Tuning an antibody against an archaeal TusA family sulfurtransferase

The target, a TusA family sulfurtransferase from Archaea: MVEVLDCKGMMCPMPIVQLAKKMRTMKVGDELELLSDDVGSREDVPSWCQRTGNQLVEAKESGGVFSYRIRKLK

The starting binder, an antibody Fv: VH: QVQLKESGPGLVAPSQSLSITCTVSGFSPTDYLDNWIRQPPGKGLEWLGMIDDAGKTLYNSALKSRLSITKDNSKSQVFLKMNSLQTDDTARYYCARRDYTDQSDSRKFYWGQGTLVTVSA VL: DIQMTQTTSSLSASLGDRVTISCRASHDIDGFLNWYQQKPDGTLKLLIYYADRLYSGVPSRFSGSGSGTDYSLTISNLEQEDVATYFCQQQYDDSYTFGGGTKLEIK

This is the structural model for those sequences.
């Protein structure tokens, strides 16, 4: 089951801070879906994944909401 | 060709309010964040806050009781208001736009020239 | 507030040198760190975002590194146009604090 982390209404840096906190509680191989309406997330989410060694599986946008599916690898 | 220009009062008395207008010219899509940053003479930079196209704001927590950032999209203008000025609010005030429209590494970050505001009795 | 410290306020180097500018955070900022250049005329420019990612149009002789609380900007093969003041900035909390700056001059 993919957990949903809803960060709509938050602005940079809060969605990524919440993502980092949530990932600490997850097991390797787990996935989550991050929801954001912050345009800064377009840069921050891929950058966070690359720096931390976790996988950005999918990024989508619909109706001003960005959806990121992220798999914990470390 | 996006350009930003700050327009402010120059000289303001202590305890008064500051109002600065950032006028954006040139074509700019809606996926951006506008920032206000200040630099006291001979000192470093201080971030004040930001606003997106829809008017959602985030303020520097140390200053937010005195700050208001608003905008008028029909005029392509962003406004900074700061209350209860003191002499240590003397600084060059910048607006800057970070544009997230392009998904490549060619994202644009535009800065105004800044406007000097002196707070003096 | 997360405080950002650049202990070196002024640095002098020769053309072609490799220089490293340090930045330390009071708290772990998890790589949420930018580097900016301010030319002597006041012109500002983003160089590095998220600690080590080179912003588009920035020469590859600039690079960033670090993690946790300790971060660095490296300029290789120093050129005259690199005369500027360099600021780090954290973006981990909502104060977005800058370091005090490091002024680089060519001797």
């Amino acid at each position: 089951m993919v957990e949903v982390l809803d960060c709509k209404g938050m602005m940079c840096p809060m969605p990524i801070v919440q993502l980092a906190k949530k990932m600490r509680t997850m097991k390797v191989g787990d996935e989550l879906e991050l929801l954001s309406d912050d345009v800064g997330s377009r840069e921050d989410v891929p950058s966070w994944c690359q720096r931390t060694g976790n996988q950005l599986v999918e990024a989508k946008e619909s109706g001003g909401v960005f959806s990121y599916r992220i798999r914990k690898l470390k | 060709q996006v350009q930003l220009k700050e327009s402010g009062p120059g000289l303001v008395a202590p305890s008064q309010s500051l109002s600065i207008t950032c006028t954006v010219s040139g074509f700019s899509p809606t996926d951006y964040l506008d920032n206000w940053i200040r630099q006291p003479p001979g000192k470093g930079l201080e971030w004040l806050g930001m606003i997106d196209d829809a008017g959602k704001t985030l303020y520097n927590s140390a200053l937010k009781s005195r700050l208001s950032i608003t905008k008028d999209n029909s005029k392509s203008q962003v406004f900074l208001k700061m209350n209860s000025l003191q002499t240590d609010d003397t600084a060059r005030y910048y607006c800057a736009r970070r544009d997230y429209t392009d998904q490549s590494d060619s994202r644009k970050f535009y800065w105004g020239q800044g406007t000097l505001v002196t707070v003096s009795a | 507030d997360i405080q950002m410290t650049q202990t070196t306020s002024s640095l002098s180097a020769s053309l072609g040198d490799r220089v490293t500018i340090s930045c330390r955070a009071s708290h772990d900022i998890d790589g949420f760190l930018n580097w900016y250049q301010q030319k002597p005329d006041g012109t500002l420019k983003l160089l590095i975002y998220y600690a080590d990612r080179l912003y588009s149009g920035v020469p590859s002789r600039f690079s960033g590194s670090g993690s946790g609380t300790d971060y660095s900007l490296t300029i290789s093969n120093l050129e005259q146009e690199d005369v500027a003041t360099y600021f780090c900035q954290q973006q981990y909390d909502d104060s977005y604090t800058f370091g005090g700056g490091t002024k680089l001059e060519i001797k």

The site spans two helical stretches of the target, Pro13 to Arg24 and Val39 to Arg51, and the loops holding Met11 and Asp38. Antibody residues carry H: or L: for the heavy or light chain and are numbered sequentially along each; target residues have no prefix. Structures and binding effects alike are computed, not measured, and may be mistaken. Each mutant is compared with the parent sequence, the best design up to that point.

H:Arg107, in CDR-H3, rests against Glu43. What is the verdict on H:Arg107 to Lys? Neutral, by prediction, so arginine stays. Lysine makes the same contact, which suggests that either long, positive side chain suits this acidic neighbor.

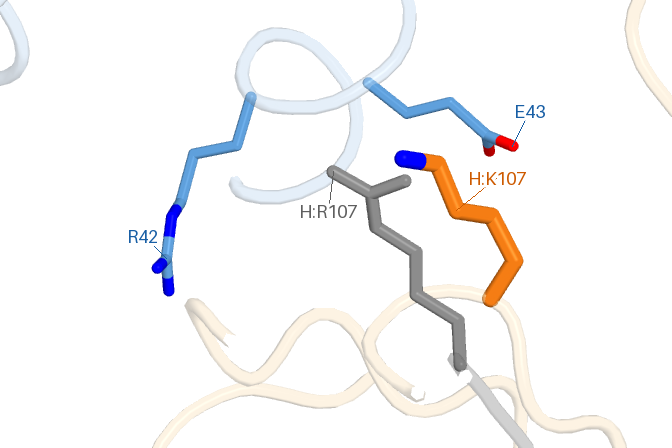
H:Arg107 to Lys near Arg42 and Glu43, with the old side chain gray, the new one orange and target residues blue. Dashes in these pictures mark polar contacts in a single prediction; the text counts only contacts that most of the models share.

H:Asp52, in CDR-H2, only grazes Met11. Does H:Asp52 to Asn make the antibody bind better? Yes, predicted binding goes up, and this becomes the parent sequence. Asparagine packs against Met11 and hydrogen-bonds to Asp38, while H:Arg98 switches its salt bridge from Glu43 to Asp44. The amide probably helps by replacing a negative charge near Asp38 with a hydrogen-bond donor of similar size.

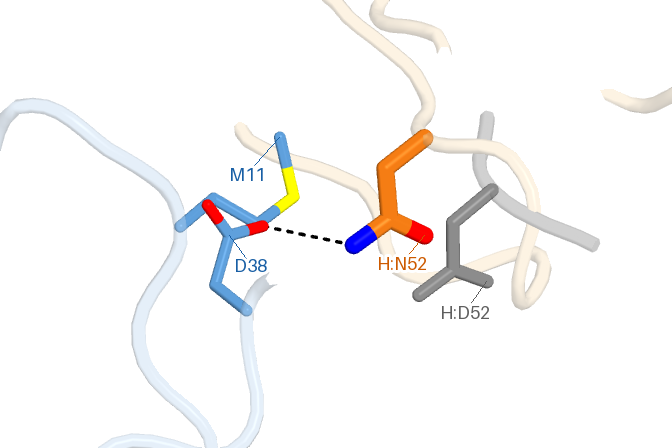
H:Asp52 to Asn beside Met11 and Asp38.

L:Tyr92, in CDR-L3, lies against Val17 and Lys21. What does L:Tyr92 to Phe do to predicted affinity? It lowers it. Phenylalanine touches the same residues, so the contacts do not explain the drop. The hydroxyl may suit the polar surroundings of Lys21 better than a bare ring does.

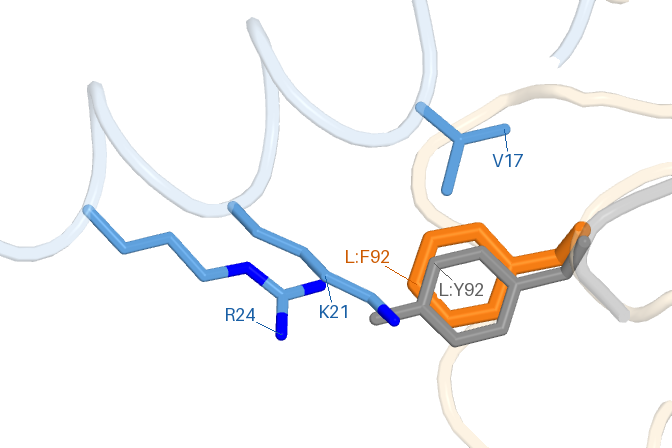
L:Tyr92 to Phe with Val17, Lys21 and Arg24.

H:Ser106, in CDR-H3, hydrogen-bonds to Glu43, and L:Arg53, in CDR-L2, to Gln50. What is the verdict on H:Ser106 to Thr together with L:Arg53 to Lys? Detrimental in the model. Threonine keeps its bond and adds packing against Glu43, but lysine merely brushes Ser47, Gln50 and Arg51. Elsewhere, L:Asp52 comes away from Arg51. Either substitution could be responsible.

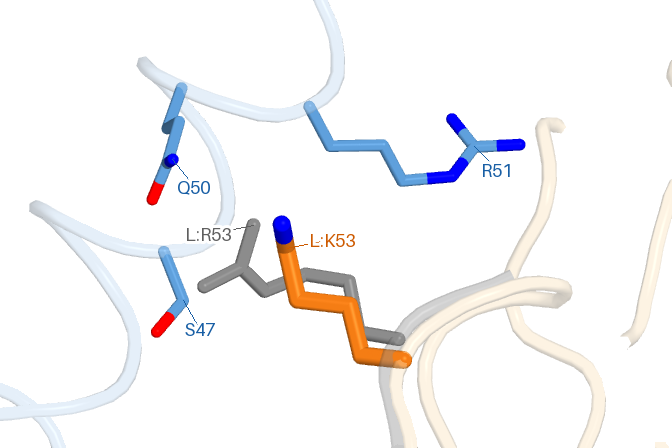
L:Arg53 to Lys with Ser47, Gln50 and Arg51.

H:Asn52 sits against Met11 and bonds to Asp38. Does H:Asn52 to Arg improve binding? No, predicted binding is far worse. The model cannot place the complex with confidence, so there are no new contacts to read. A positive charge might seem to suit Asp37 and Asp38, but arginine may be too bulky for this spot.

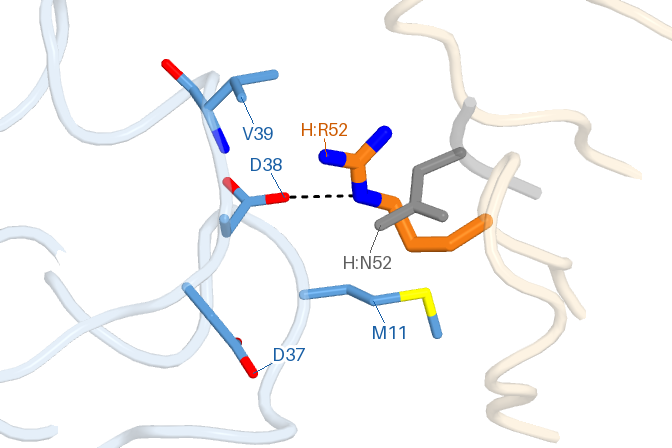
H:Asn52 to Arg with Met11, Asp37, Asp38 and Val39.

L:Tyr92 still covers Val17 and Lys21. What does L:Tyr92 to Arg do to affinity? It lowers the prediction sharply, and no reliable binding arrangement emerges. Trading the ring for a positive charge near Lys21 and Arg24 plausibly costs packing and adds repulsion.

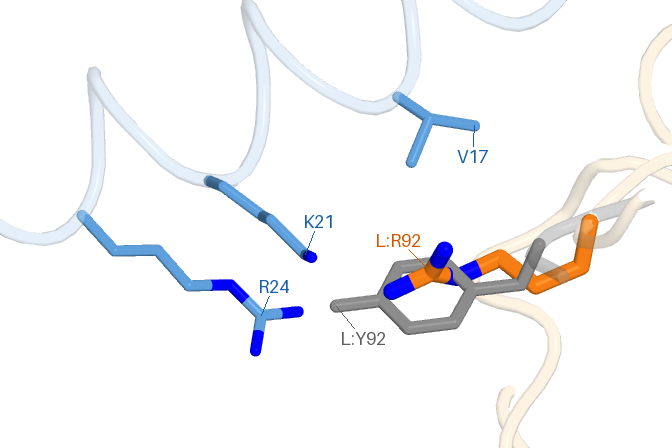
L:Tyr92 to Arg with Val17, Lys21 and Arg24.

H:Asn52 contacts Met11 and Asp38, while the framework residue L:Tyr49 hydrogen-bonds to Glu43. What is the verdict on H:Asn52 to Lys plus L:Tyr49 to Leu? Detrimental, as computed. Lysine stays against Met11 and forms a salt bridge with Asp38, but leucine has no lasting hold on the target. The H:Arg98 bridge to Asp44 and the L:Arg53 bond to Gln50 also disappear. These losses may outweigh the new bridge, though the two substitutions cannot be judged separately.

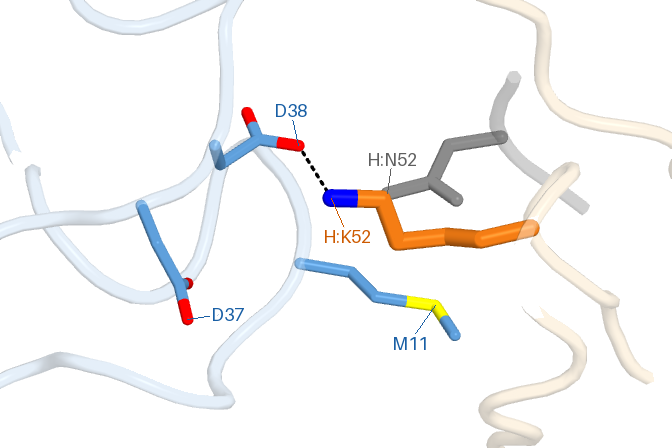
H:Asn52 to Lys with Met11, Asp37 and Asp38.

L:Tyr96, in CDR-L3, leans on Met14. Does L:Tyr96 to Phe strengthen binding? Yes, modelled binding rises, and the substitution joins the parent sequence. Phenylalanine packs against both Pro13 and Met14. These side chains are nonpolar, so a ring with no hydroxyl to satisfy probably settles against them more easily.

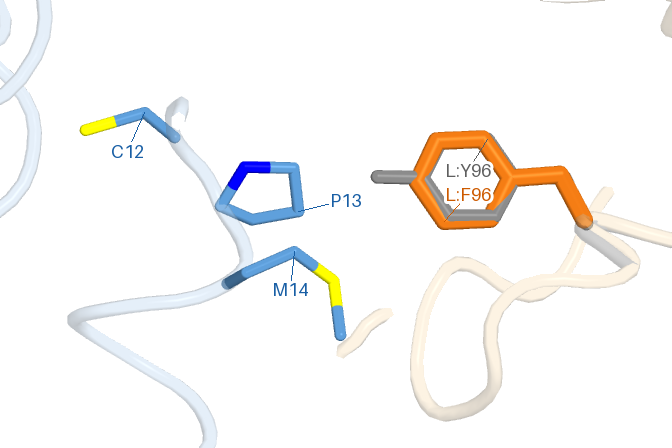
L:Tyr96 to Phe with Cys12, Pro13 and Met14.

In this parent, L:Arg53 forms a salt bridge with Glu43, hydrogen-bonds to Ser47 and Gln50, and packs against Ser47. What does L:Arg53 to Thr do to affinity? Nothing meaningful; the prediction holds steady and arginine is kept. Threonine makes no consistent contact, while H:Arg98 picks up a bridge to Glu43. That may compensate, or the arginine's polar contacts may be worth little more than the water they displace.

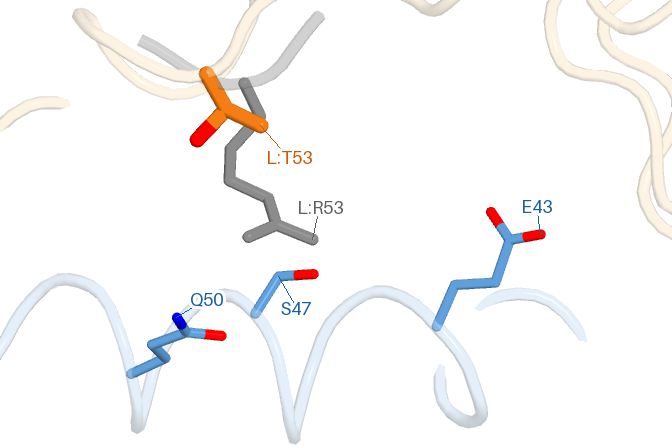
L:Arg53 to Thr with Glu43, Ser47 and Gln50.

H:Leu33, in CDR-H1, just reaches Met11 and Cys12, and H:Lys56, in CDR-H2, lies along Gly9 and Met11. What is the verdict on H:Leu33 to Trp with H:Lys56 to His? Strongly detrimental in the prediction. Tryptophan packs against Met11, but histidine leaves it and only skims Gly9. H:Arg98 also loses Asp44, and H:Ser106 loses Glu43. The large indole may displace the target, the shorter histidine may cover the loop poorly, or both.

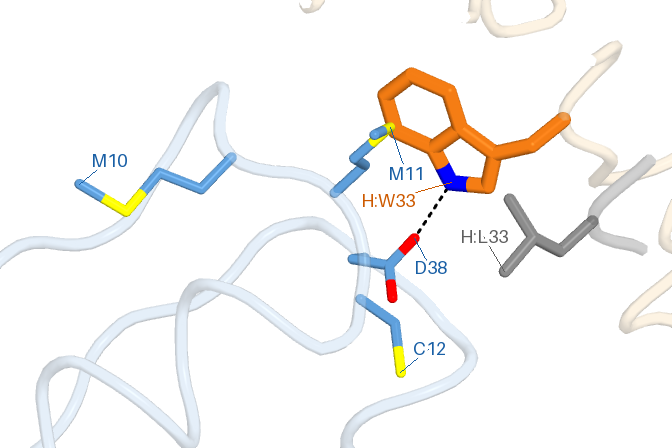
H:Leu33 to Trp with Met10, Met11, Cys12 and Asp38.

H:Thr30, in CDR-H1, has no regular target contact. L:Tyr50, in CDR-L2, touches Pro13 and Ile16, packs and hydrogen-bonds with Asp44, and makes a backbone hydrogen bond with Arg51. Do H:Thr30 to Ser and L:Tyr50 to Leu improve binding? Yes, binding is expected to go up, and both enter the parent sequence. Serine also stays clear of the target, while leucine settles against Ser47 and Trp48 and keeps the backbone bond. A smaller nonpolar side chain may fit this helix better, although this mutant alone cannot assign the credit.

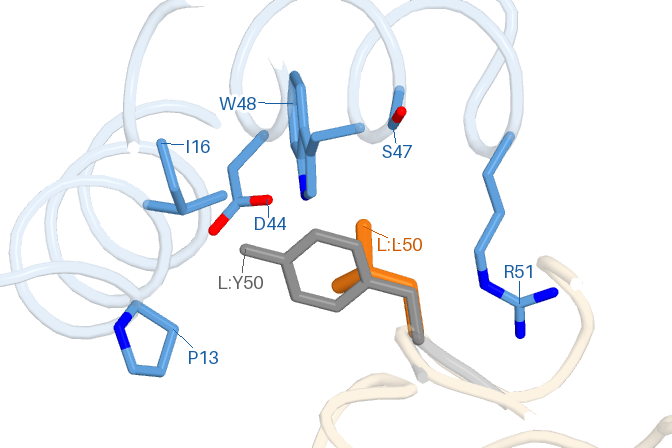
L:Tyr50 to Leu with Pro13, Ile16, Asp44, Ser47, Trp48 and Arg51.

In CDR-H3, H:Tyr100 lies over Val39 and Gly40, and H:Asp105 makes no steady contact. What do H:Tyr100 to Phe and H:Asp105 to Ile do to affinity? Predicted affinity hardly moves, and neither is adopted. Phenylalanine keeps the packing and reaches Glu43, while isoleucine stays off the target. Salt bridges appear from H:Asp31 to Arg42 and from H:Arg98 to Glu43, but losses elsewhere, including the L:Tyr49 bond to Glu43, may offset them.

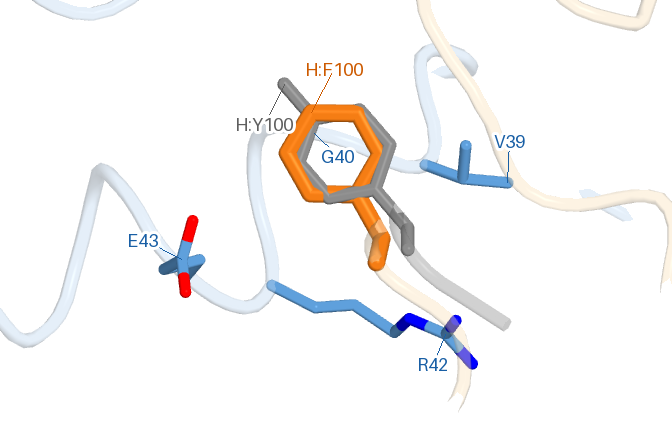
H:Tyr100 to Phe with Val39, Gly40, Arg42 and Glu43.

H:Ser106 now packs against Glu43, and L:Gln91, in CDR-L3, against Pro13. What is the verdict on H:Ser106 to Lys with L:Gln91 to Glu? Predicted to be very detrimental. Lysine scarcely meets Glu43 and glutamate remains on Pro13, while H:Arg107 gains salt bridges to Glu43 and Asp44. Burying a charge against proline could be costly, as could crowding CDR-H3 with another long, positive residue; the pair does not tell us which.

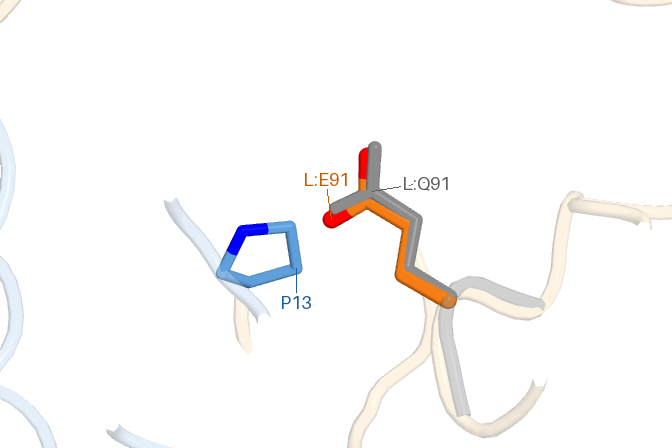
L:Gln91 to Glu beside Pro13.

L:Gly31, in CDR-L1, is in faint contact with Arg51, and L:Leu50 rests on Ser47 and Trp48 with its backbone bond to Arg51. Do L:Gly31 to Asp and L:Leu50 to Tyr improve binding? No, the mutant is predicted to bind worse. Aspartate makes a salt bridge with Arg51, and tyrosine packs against Trp48 and Arg51. However, position 50 loses Ser47 and its backbone bond, and L:Tyr49 loses a hydrogen bond to Ser47. The new bridge apparently cannot make up for the rearrangement.

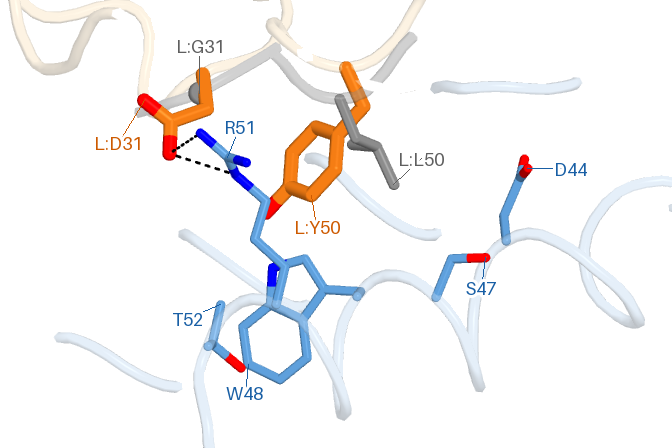
L:Leu50 to Tyr and L:Gly31 to Asp with Asp44, Ser47, Trp48, Arg51 and Thr52.

From those same leucine contacts with Ser47, Trp48 and Arg51, what does L:Leu50 to Tyr do on its own? It lowers computed affinity. Tyrosine hydrogen-bonds to Trp48 and packs against it and Arg51, but the backbone bond and the L:Tyr49 bond to Ser47 are again missing. With H:Ser30 unchanged, this isolates a preference for leucine and suggests that it drove the earlier gain, probably by fitting the helix more comfortably.

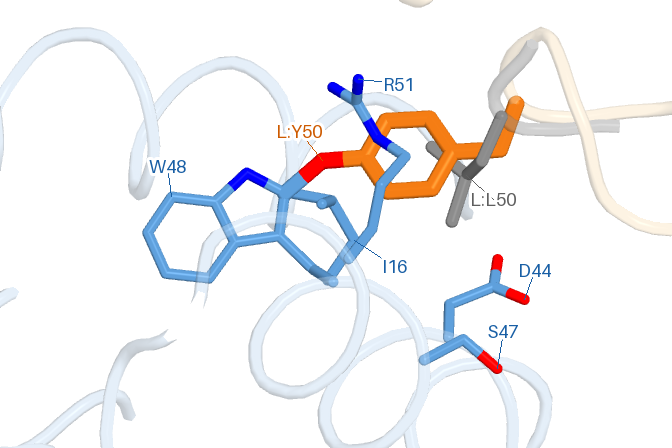
L:Leu50 to Tyr with Ile16, Asp44, Ser47, Trp48 and Arg51.

H:Tyr100 covers Val39 and Gly40, while nearby H:Asp102 has no stable contact. What is the verdict on H:Tyr100 to Phe with H:Asp102 to Pro? Neutral in the model, so the parent sequence stands. Phenylalanine keeps its packing and adds Cys12. Proline meets Arg42 as H:Gln103 lets go of it, which looks like an even exchange.

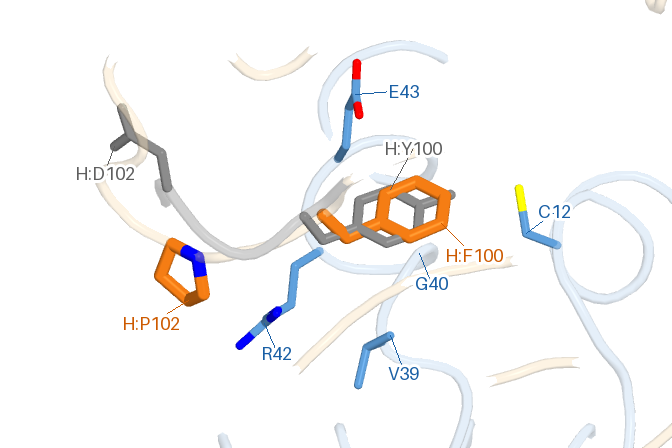
H:Tyr100 to Phe and H:Asp102 to Pro with Cys12, Val39, Gly40, Arg42 and Glu43.

With H:Tyr100 still on Val39 and Gly40, does H:Tyr100 to Phe alone improve binding? No, predicted binding stays about the same, and tyrosine remains. Phenylalanine covers the same residues. As in both double mutants containing it, the ring seems to do the work, with the hydroxyl adding little.

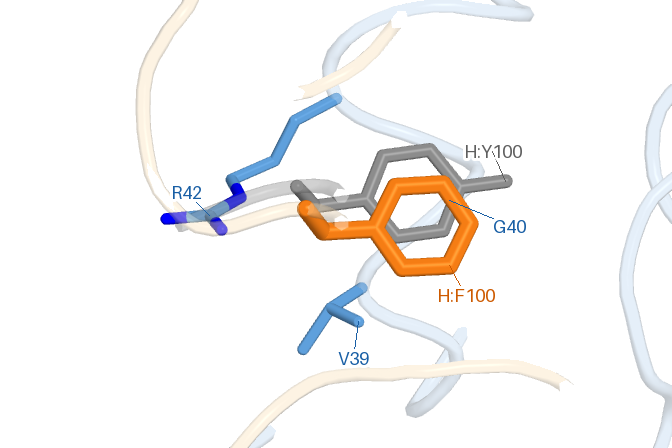
H:Tyr100 to Phe with Val39, Gly40 and Arg42.

The best design overall carries H:Thr30 to Ser, H:Asp52 to Asn, L:Tyr50 to Leu and L:Tyr96 to Phe. It is predicted to bind far better than the starting antibody, with a confidently modelled interface.

Its sequence is: VH: QVQLKESGPGLVAPSQSLSITCTVSGFSPSDYLDNWIRQPPGKGLEWLGMINDAGKTLYNSALKSRLSITKDNSKSQVFLKMNSLQTDDTARYYCARRDYTDQSDSRKFYWGQGTLVTVSA VL: DIQMTQTTSSLSASLGDRVTISCRASHDIDGFLNWYQQKPDGTLKLLIYLADRLYSGVPSRFSGSGSGTDYSLTISNLEQEDVATYFCQQQYDDSFTFGGGTKLEIK

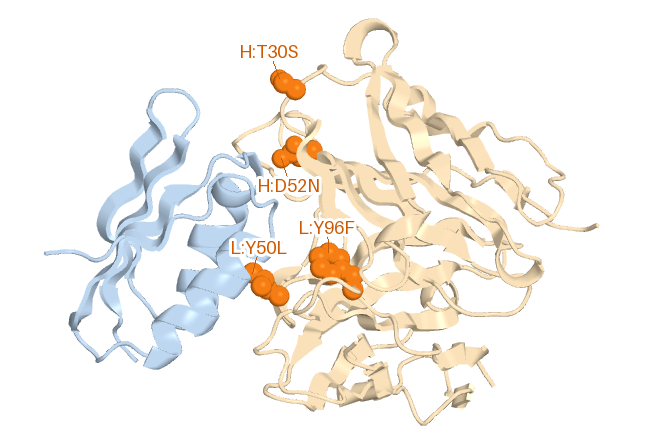
The final complex, with the target pale blue, the antibody pale orange and side chains that differ from the start as orange spheres.

The predictions favor matching size and polarity to each patch of this target. Met11 and Asp38 want a compact, neutral hydrogen-bond donor, H:Asn52, with H:Met50 and H:Lys56 also covering Met11. Pro13 and Met14 prefer the nonpolar ring of L:Phe96, and Ser47 and Trp48 the smaller L:Leu50. Val17 and Lys21 do best with L:Tyr92, hydroxyl included, whereas Val39 and Gly40 accept either tyrosine or phenylalanine at H:100. Charged partners complete the modelled interface: H:Lys56 with Asp37, H:Arg98 with Asp44, and L:Asp28 and L:Asp30 with Arg24. Beside Glu43, arginine or lysine serves at H:107.

The predictions argue against arginine at H:52 or L:92, phenylalanine at L:92 and tyrosine at L:50. They also strongly disfavor H:Trp33 with H:His56, and H:Lys106 with L:Glu91, though only as pairs. An extra salt bridge is not enough here, since several mutants gain one and still fall in predicted affinity.